The target is a nuclear transport factor 2 family protein from Thermoleophilia.

Target sequence: MGAHLDHIRSYYEALNTGDADLVASHFTDDATHFYTRLGPHRGREIADNAKWGVEVADGQWWMEHGIESGDEAVIEWTMTWRDPKSGEKRLNRGTEWFRLDADGKITEIRAYHHGDPKNPQGDLIGFDHEDRGYTMMKDWKPPR

Starting minibinder: DDDISDDELREALAIIYIYLRDYMSRDDVRRLRNAYNAGDRDLLRRLVRRIMREYERYQRRRR

Predicted complex (target, then binder):
Amino acid sequence: MGAHLDHIRSYYEALNTGDADLVASHFTDDATHFYTRLGPHRGREIADNAKWGVEVADGQWWMEHGIESGDEAVIEWTMTWRDPKSGEKRLNRGTEWFRLDADGKITEIRAYHHGDPKNPQGDLIGFDHEDRGYTMMKDWKPPR
Amino acid sequence: DDDISDDELREALAIIYIYLRDYMSRDDVRRLRNAYNAGDRDLLRRLVRRIMREYERYQRRRR
Repeated sequence: MGAHLDHIRSYYEALNTGDADLVASHFTDDATHFYTRLGPHRGREIADNAKWGVEVADGQWWMEHGIESGDEAVIEWTMTWRDPKSGEKRLNRGTEWFRLDADGKITEIRAYHHGDPKNPQGDLIGFDHEDRGYTMMKDWKPPR
Repeated sequence: DDDISDDELREALAIIYIYLRDYMSRDDVRRLRNAYNAGDRDLLRRLVRRIMREYERYQRRRR
């Protein structure tokens, strides 16, 4: 695991604490998080949105696998949360691309979410997630 | 004052976070997030009630 992947793992661990100051320490003040559903978040907004999800939905993010090259990295992630209506455990999977600066701070995140309503978790067809060591819903213990 | 319990407010905020943010204006998302982080419970209740009411009207129109 390279230094960039170590830093990104620390970022995912920070997300799960709900400590927005700790999360924000991982990226530059003007870092930008792009994703497929709504407009980007910049700087502190990234951390504040994560804190909201952790506190109200028991949201947690899991870094499953990653590769780094130069100032870029790509991660497979899993997110787990509680459905606010039913209380049931939920999970989905996706990928994020990162850019980092010369000091090792995150400057850009590009999140790619699965969008097929017939496969809401985004599990890969024919891939044995459990045997390959990915986070499974049965292994998630919500913090509350 | 209004009768929204802390548990009802938390549930509504989770519904907004999980289901509704993609359909809200950026200003509304920002105002709600800022009120949440500031602990401004009165503003939160007002924003949440308006957002949930707009969502209910949207659901009726889809029928």

All structures and binding effects here were computed, and only experiments could confirm them.

The first mutant, Y17A, was predicted to be strongly deleterious. Y17, on the binder's first helix, had rested against the target's W52 and G53, and with alanine the model could not place the binder reliably. A glycine leaves room for a broad ring to lie close to the target's helix, and a methyl group probably could not fill that space. The starting design remained the baseline.

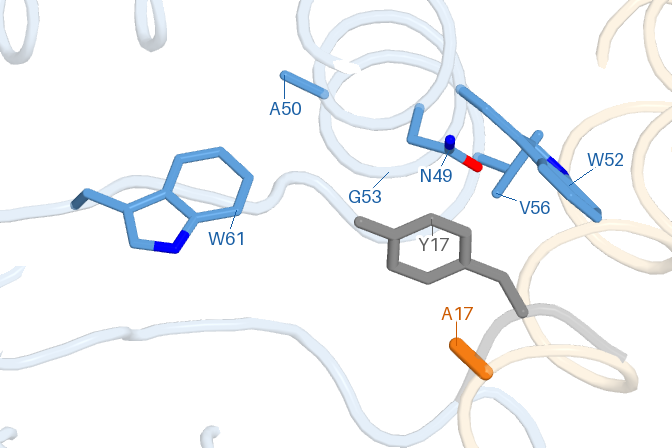
Y17A overlaid on the earlier pose near the target's W52 and G53, with the old side chain gray, the new one orange and target residues blue. These views use one predicted model apiece and draw its polar contacts as dashes; the text counts only contacts that most of the models share.

With R10F, predicted affinity fell sharply. The binder's R10, also on the first helix, had hydrogen-bonded to the backbone of the target's E55, leaned on V56 and formed a salt bridge with D58, while lying close to the like-charged R144. The mutant had no dependable binding mode. Phenylalanine can offer hydrophobic contact, but its side chain can replace neither the hydrogen bond nor the charge.

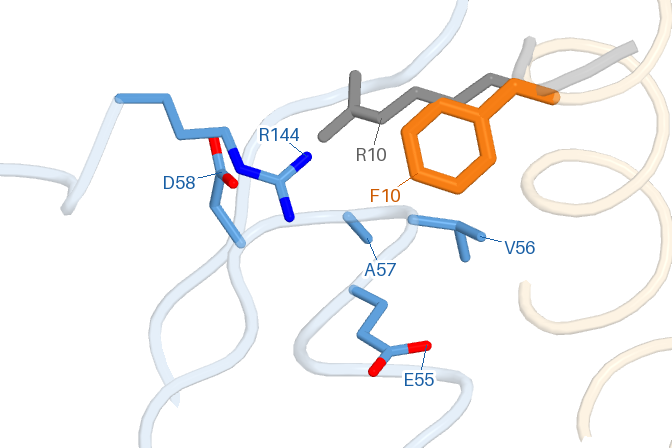
R10F superimposed on the earlier pose, with the target's E55, V56, D58 and R144.

L13W was much less likely to bind, by the model. The binder's L13 had touched the target's V56 from the same face of the first helix as Y17, and the tryptophan version gave no trustworthy complex. Both residues are hydrophobic, so the likely problem was shape, with a wide, rigid ring fitting poorly where leucine had sat.

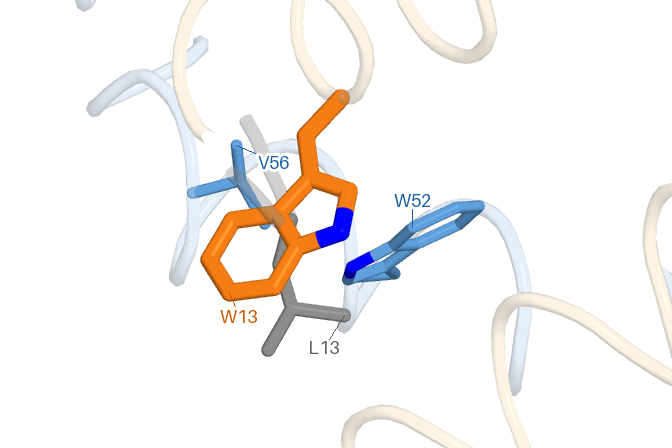
L13W beside the target's W52 and V56.

Computed binding went down steeply for Y17I, and the binder's position became uncertain. Isoleucine kept hydrophobic bulk at the spot facing the target's W52 and G53, but it is short and branched where tyrosine is long and flat. Hydrophobicity alone did not seem to be enough there.

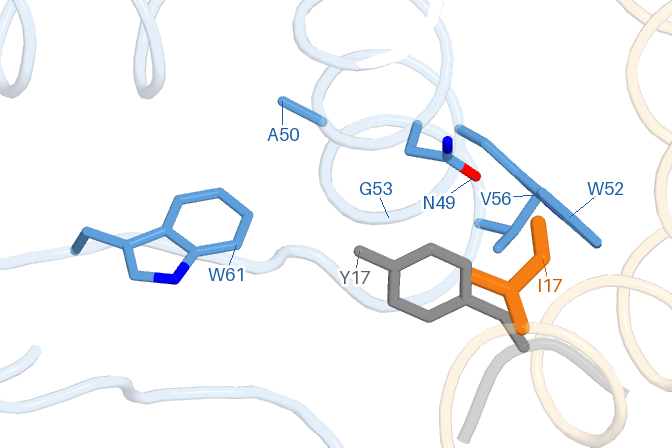
Y17I placed on the earlier pose, with the target's N49, W52, G53 and V56.

The R10P mutant was predicted to bind far more weakly, with no reliable docking. Proline cannot make arginine's links to the target's E55 backbone and D58. It also lacks the backbone NH used in helical hydrogen bonding, so it may have disturbed the binder's first helix as well.

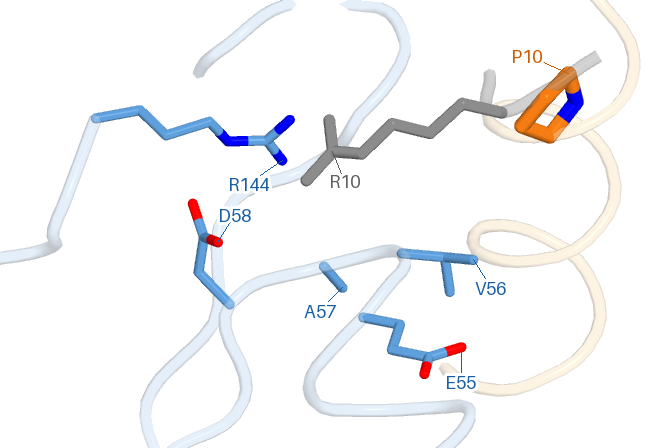
R10P near the target's E55, V56 and D58.

Reversing the charge with R10E was predicted to be deleterious, and left the binding mode unresolved. Glutamate removed the repulsion from the target's R144, but it put a negative charge where the target offered D58 and the E55 backbone carbonyl. Those groups suit a positive hydrogen-bond donor, which presumably mattered more.

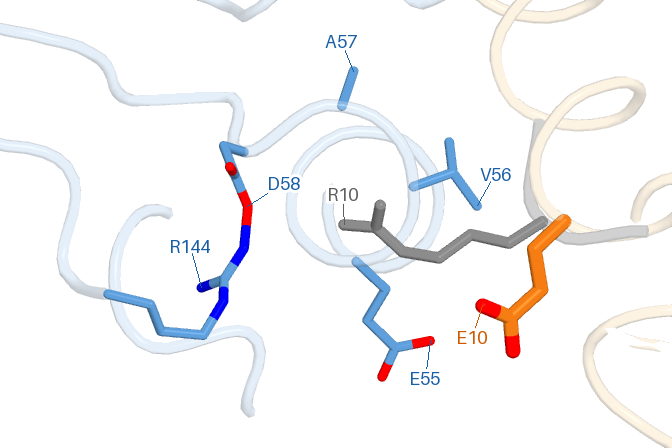
R10E with the target's E55, D58 and R144.

Predicted affinity also fell with R10N, for which the model found no convincing complex. Asparagine can donate hydrogen bonds, but it is uncharged and much shorter than arginine. It could not form the salt bridge to the target's D58 and may not have reached the E55 backbone.

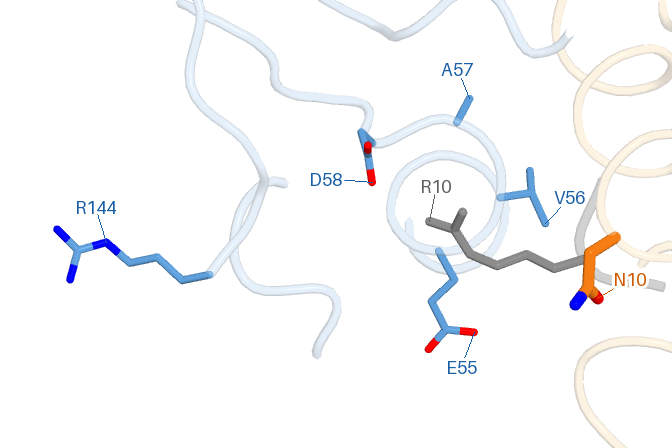
R10N alongside the target's E55, V56 and D58.

I16W made the binder less likely to bind, by the model. I16, on the first helix, had been one of the binder residues surrounding the target's W52, and the mutant could not be positioned with confidence. Two tryptophans can stack favorably, but only given room, and this swap probably crowded a space that isoleucine already filled.

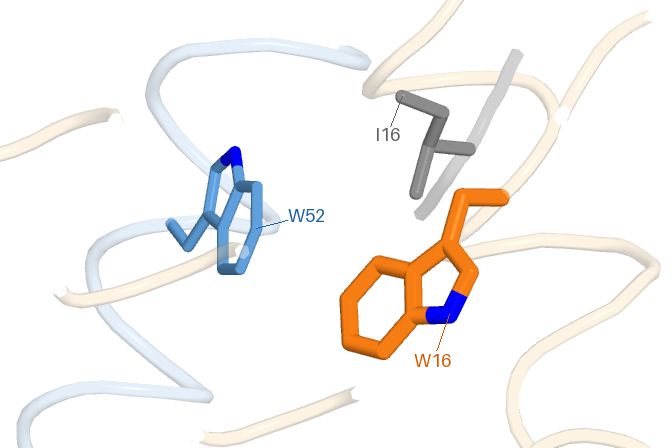
I16W next to the target's W52.

For R10Q, computed binding dropped a long way, again without a settled complex. Glutamine reaches further than asparagine, yet it still did not stand in for arginine at the target's E55 and D58. The contacts do not explain why it fared worse than asparagine or glutamate. Taken together, these swaps suggested that the position needed length, positive charge and hydrogen-bond donors in one side chain.

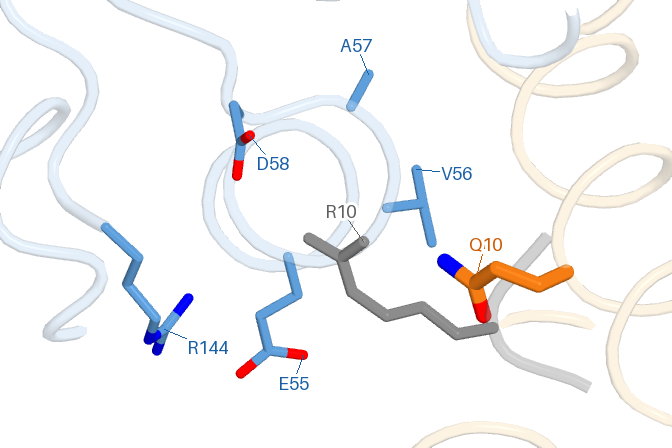
R10Q near the target's E55, D58 and R144.

Y17Q was predicted to be highly deleterious, and no dependable pose emerged. Glutamine keeps some of tyrosine's hydrogen-bonding ability, but the original contacts with the target's W52 and G53 had been packing contacts. A narrow polar side chain was probably a poor cover for that surface.

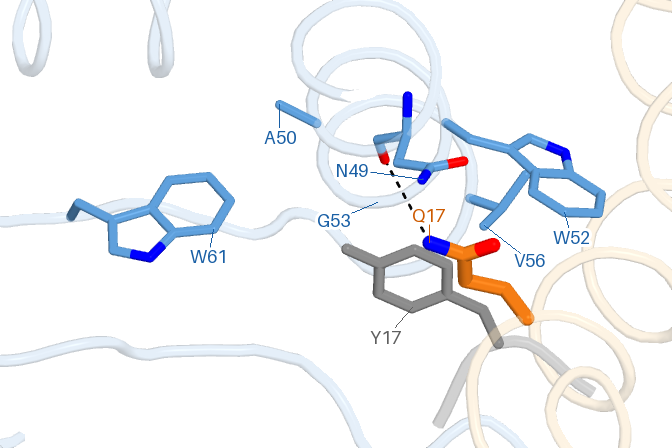
Y17Q overlaid on the earlier pose, among the target's N49, W52, G53 and W61.

The Y17K mutant was predicted to bind much more weakly and could not be docked with any certainty. Lysine can interact favorably with a tryptophan ring such as the target's W52, but it is thin, flexible and costly to bury. Like alanine, isoleucine and glutamine, it lacks a flat aromatic face, the simplest explanation for all of these losses. The baseline was still the starting design.

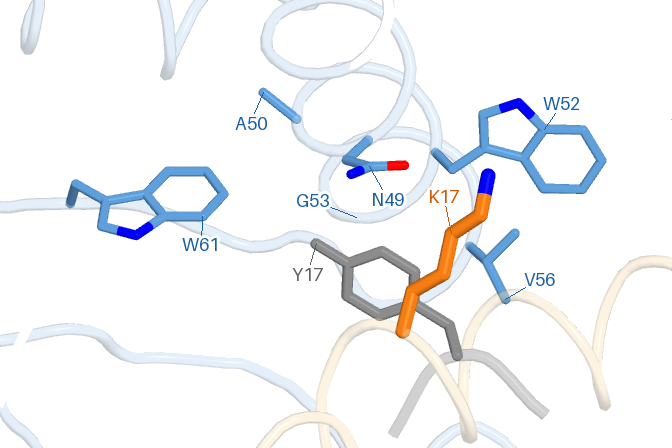
Y17K superimposed on the earlier pose, with the target's W52, G53 and V56.

With R33I, predicted affinity rose. R33, on the binder's second helix, had formed a salt bridge with the target's E45 and lain against D48, N49 and W52. Isoleucine gave up the salt bridge but kept the packing. Elsewhere, the binder's L13 gained a backbone hydrogen bond to the target's W52, and the binder's N37 gained a hydrogen bond to D48.

A compact hydrophobic residue may have seated better beside W52 than a long charged one, and exposed salt bridges often contribute little because water competes for both partners. This mutant became the baseline.

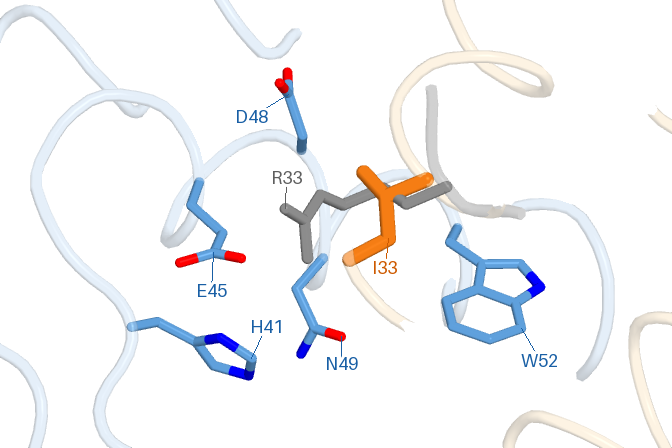
R33I with the target's H41, E45, D48, N49 and W52.

Adding R26Q was predicted to be beneficial. R26, on the second helix, had only grazed the target's loop at G39 and P40. Glutamine packed against G39 and hydrogen-bonded to the backbone of both residues. The binder's R30 also came into contact with the target's E45, while the hydrogen bond from N37 to D48 disappeared.

Loops often leave backbone groups free, and the shorter amide side chain seems to have been well placed to meet them. The baseline now carried R33I and R26Q.

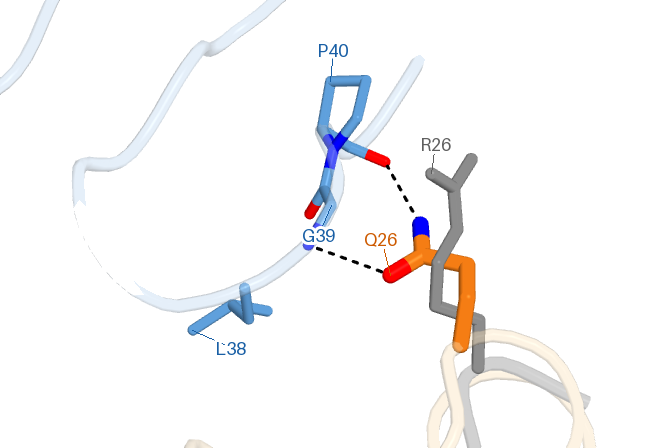
R26Q at the target's L38, G39 and P40.

D22Q was predicted to be roughly neutral. D22, on the first helix, had packed against the target's R37 and formed a salt bridge with it, and glutamine kept only the packing. The binder's L13 picked up contact with V56, while I18 lost contact with P84 and Q26 lost its hydrogen bond to the G39 backbone. Either the salt bridge was worth little or these shifts offset one another. The baseline kept D22.

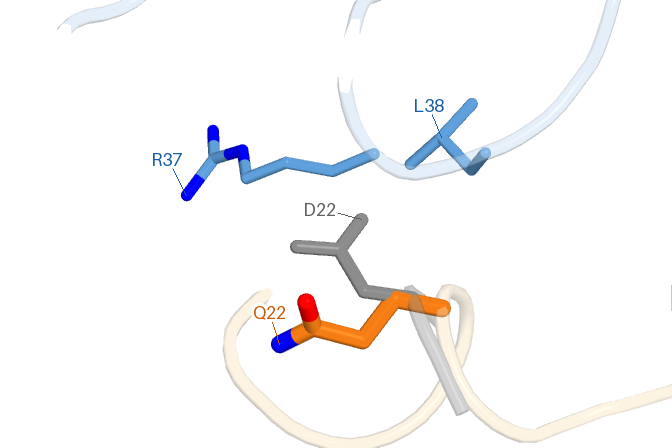
D22Q beside the target's R37 and L38.

Computed binding fell heavily with L13H, and the model could no longer place the binder reliably. In the baseline, L13 hydrogen-bonded to the target's W52 through its backbone. Histidine has the same backbone, so that bond alone does not explain the result. As with tryptophan, a rigid ring, this time a more polar one, probably fitted badly in the space near W52 and V56. The swap was not kept.

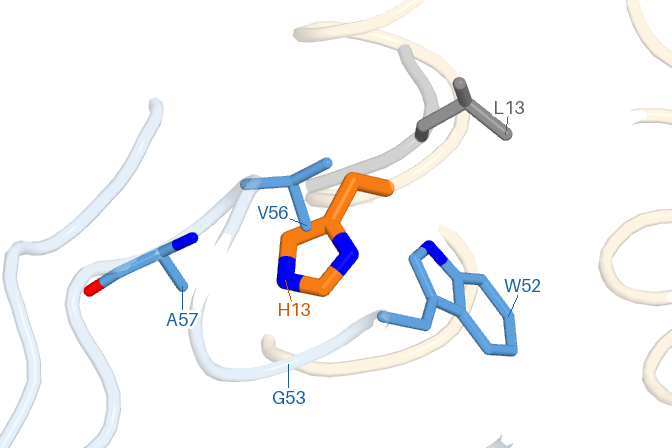
L13H placed on the earlier pose, with the target's W52, G53, V56 and A57.

The N37G mutant was predicted to bind more tightly. The binder's N37, on the second helix, had packed against the target's D48, whereas glycine hardly touched it. Contacts shifted across the interface: the binder's L13 gained packing on W52, Y19 on D83 and Q26 on L38. Meanwhile Q26 lost its packing on G39 and its hydrogen bond to P40, and the binder's Y36 lost contact with V56.

The local contacts do not account for the gain, though removing the side chain may have let the binder settle a little differently. N37G joined the baseline.

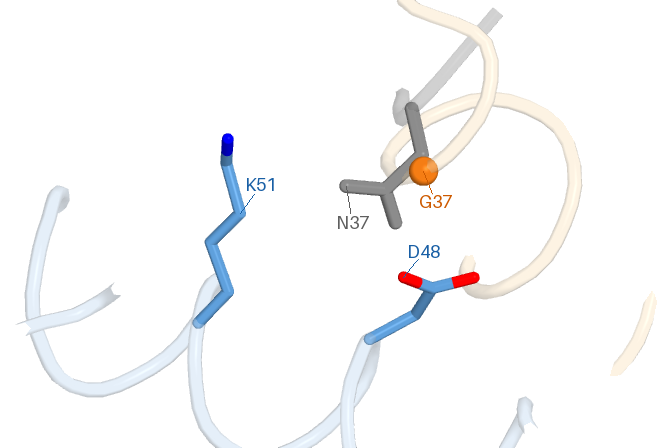
N37G near the target's D48 and K51.

The best design overall combined R26Q, R33I and N37G. It was predicted to bind far more tightly than the start, with a confidently modelled interface.

Final minibinder: DDDISDDELREALAIIYIYLRDYMSQDDVRRLINAYGAGDRDLLRRLVRRIMREYERYQRRRR

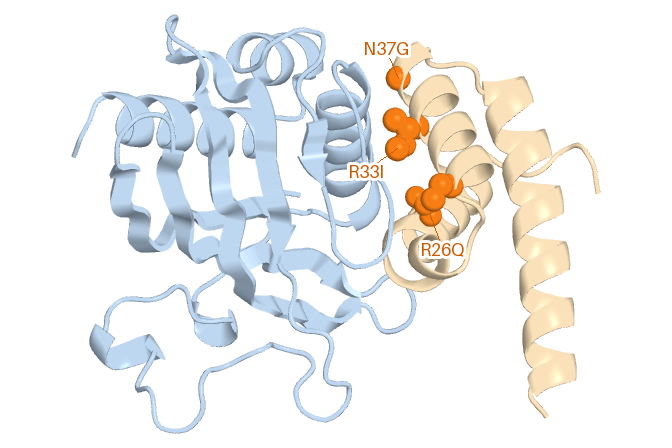
The final complex, with the target pale blue, the binder pale orange and the side chains that differ from the start shown as orange spheres.

The predictions favor a binder that surrounds the target's W52, as L13, I16, Y17, R21, L32, I33 and Y36 did in the final model. They favor a flat aromatic residue at binder position 17, over W52 and G53, and medium-sized aliphatic residues at 13 and 16. Arginine was preferred at 10, where it kept its hydrogen bond to the E55 backbone and its contact with V56, although the D58 salt bridge was absent from the final model. The binder's A14, I15, I18 and Y19 covered the target's loop around P84, with Y19 hydrogen-bonding to D83, but no swap tested their importance.

On the second helix, the model favors a compact hydrophobic residue at 33, an amide at 26 to meet the backbone of the target's G39 loop, and glycine over asparagine at 37. It argues against rings at 13, extra bulk at 16, non-aromatic residues at 17 and replacing the arginine at 10. A salt bridge was not in itself a reason to keep a residue: the one at 22 could go with little predicted change, and giving up the one at 33 came with a rise in predicted affinity.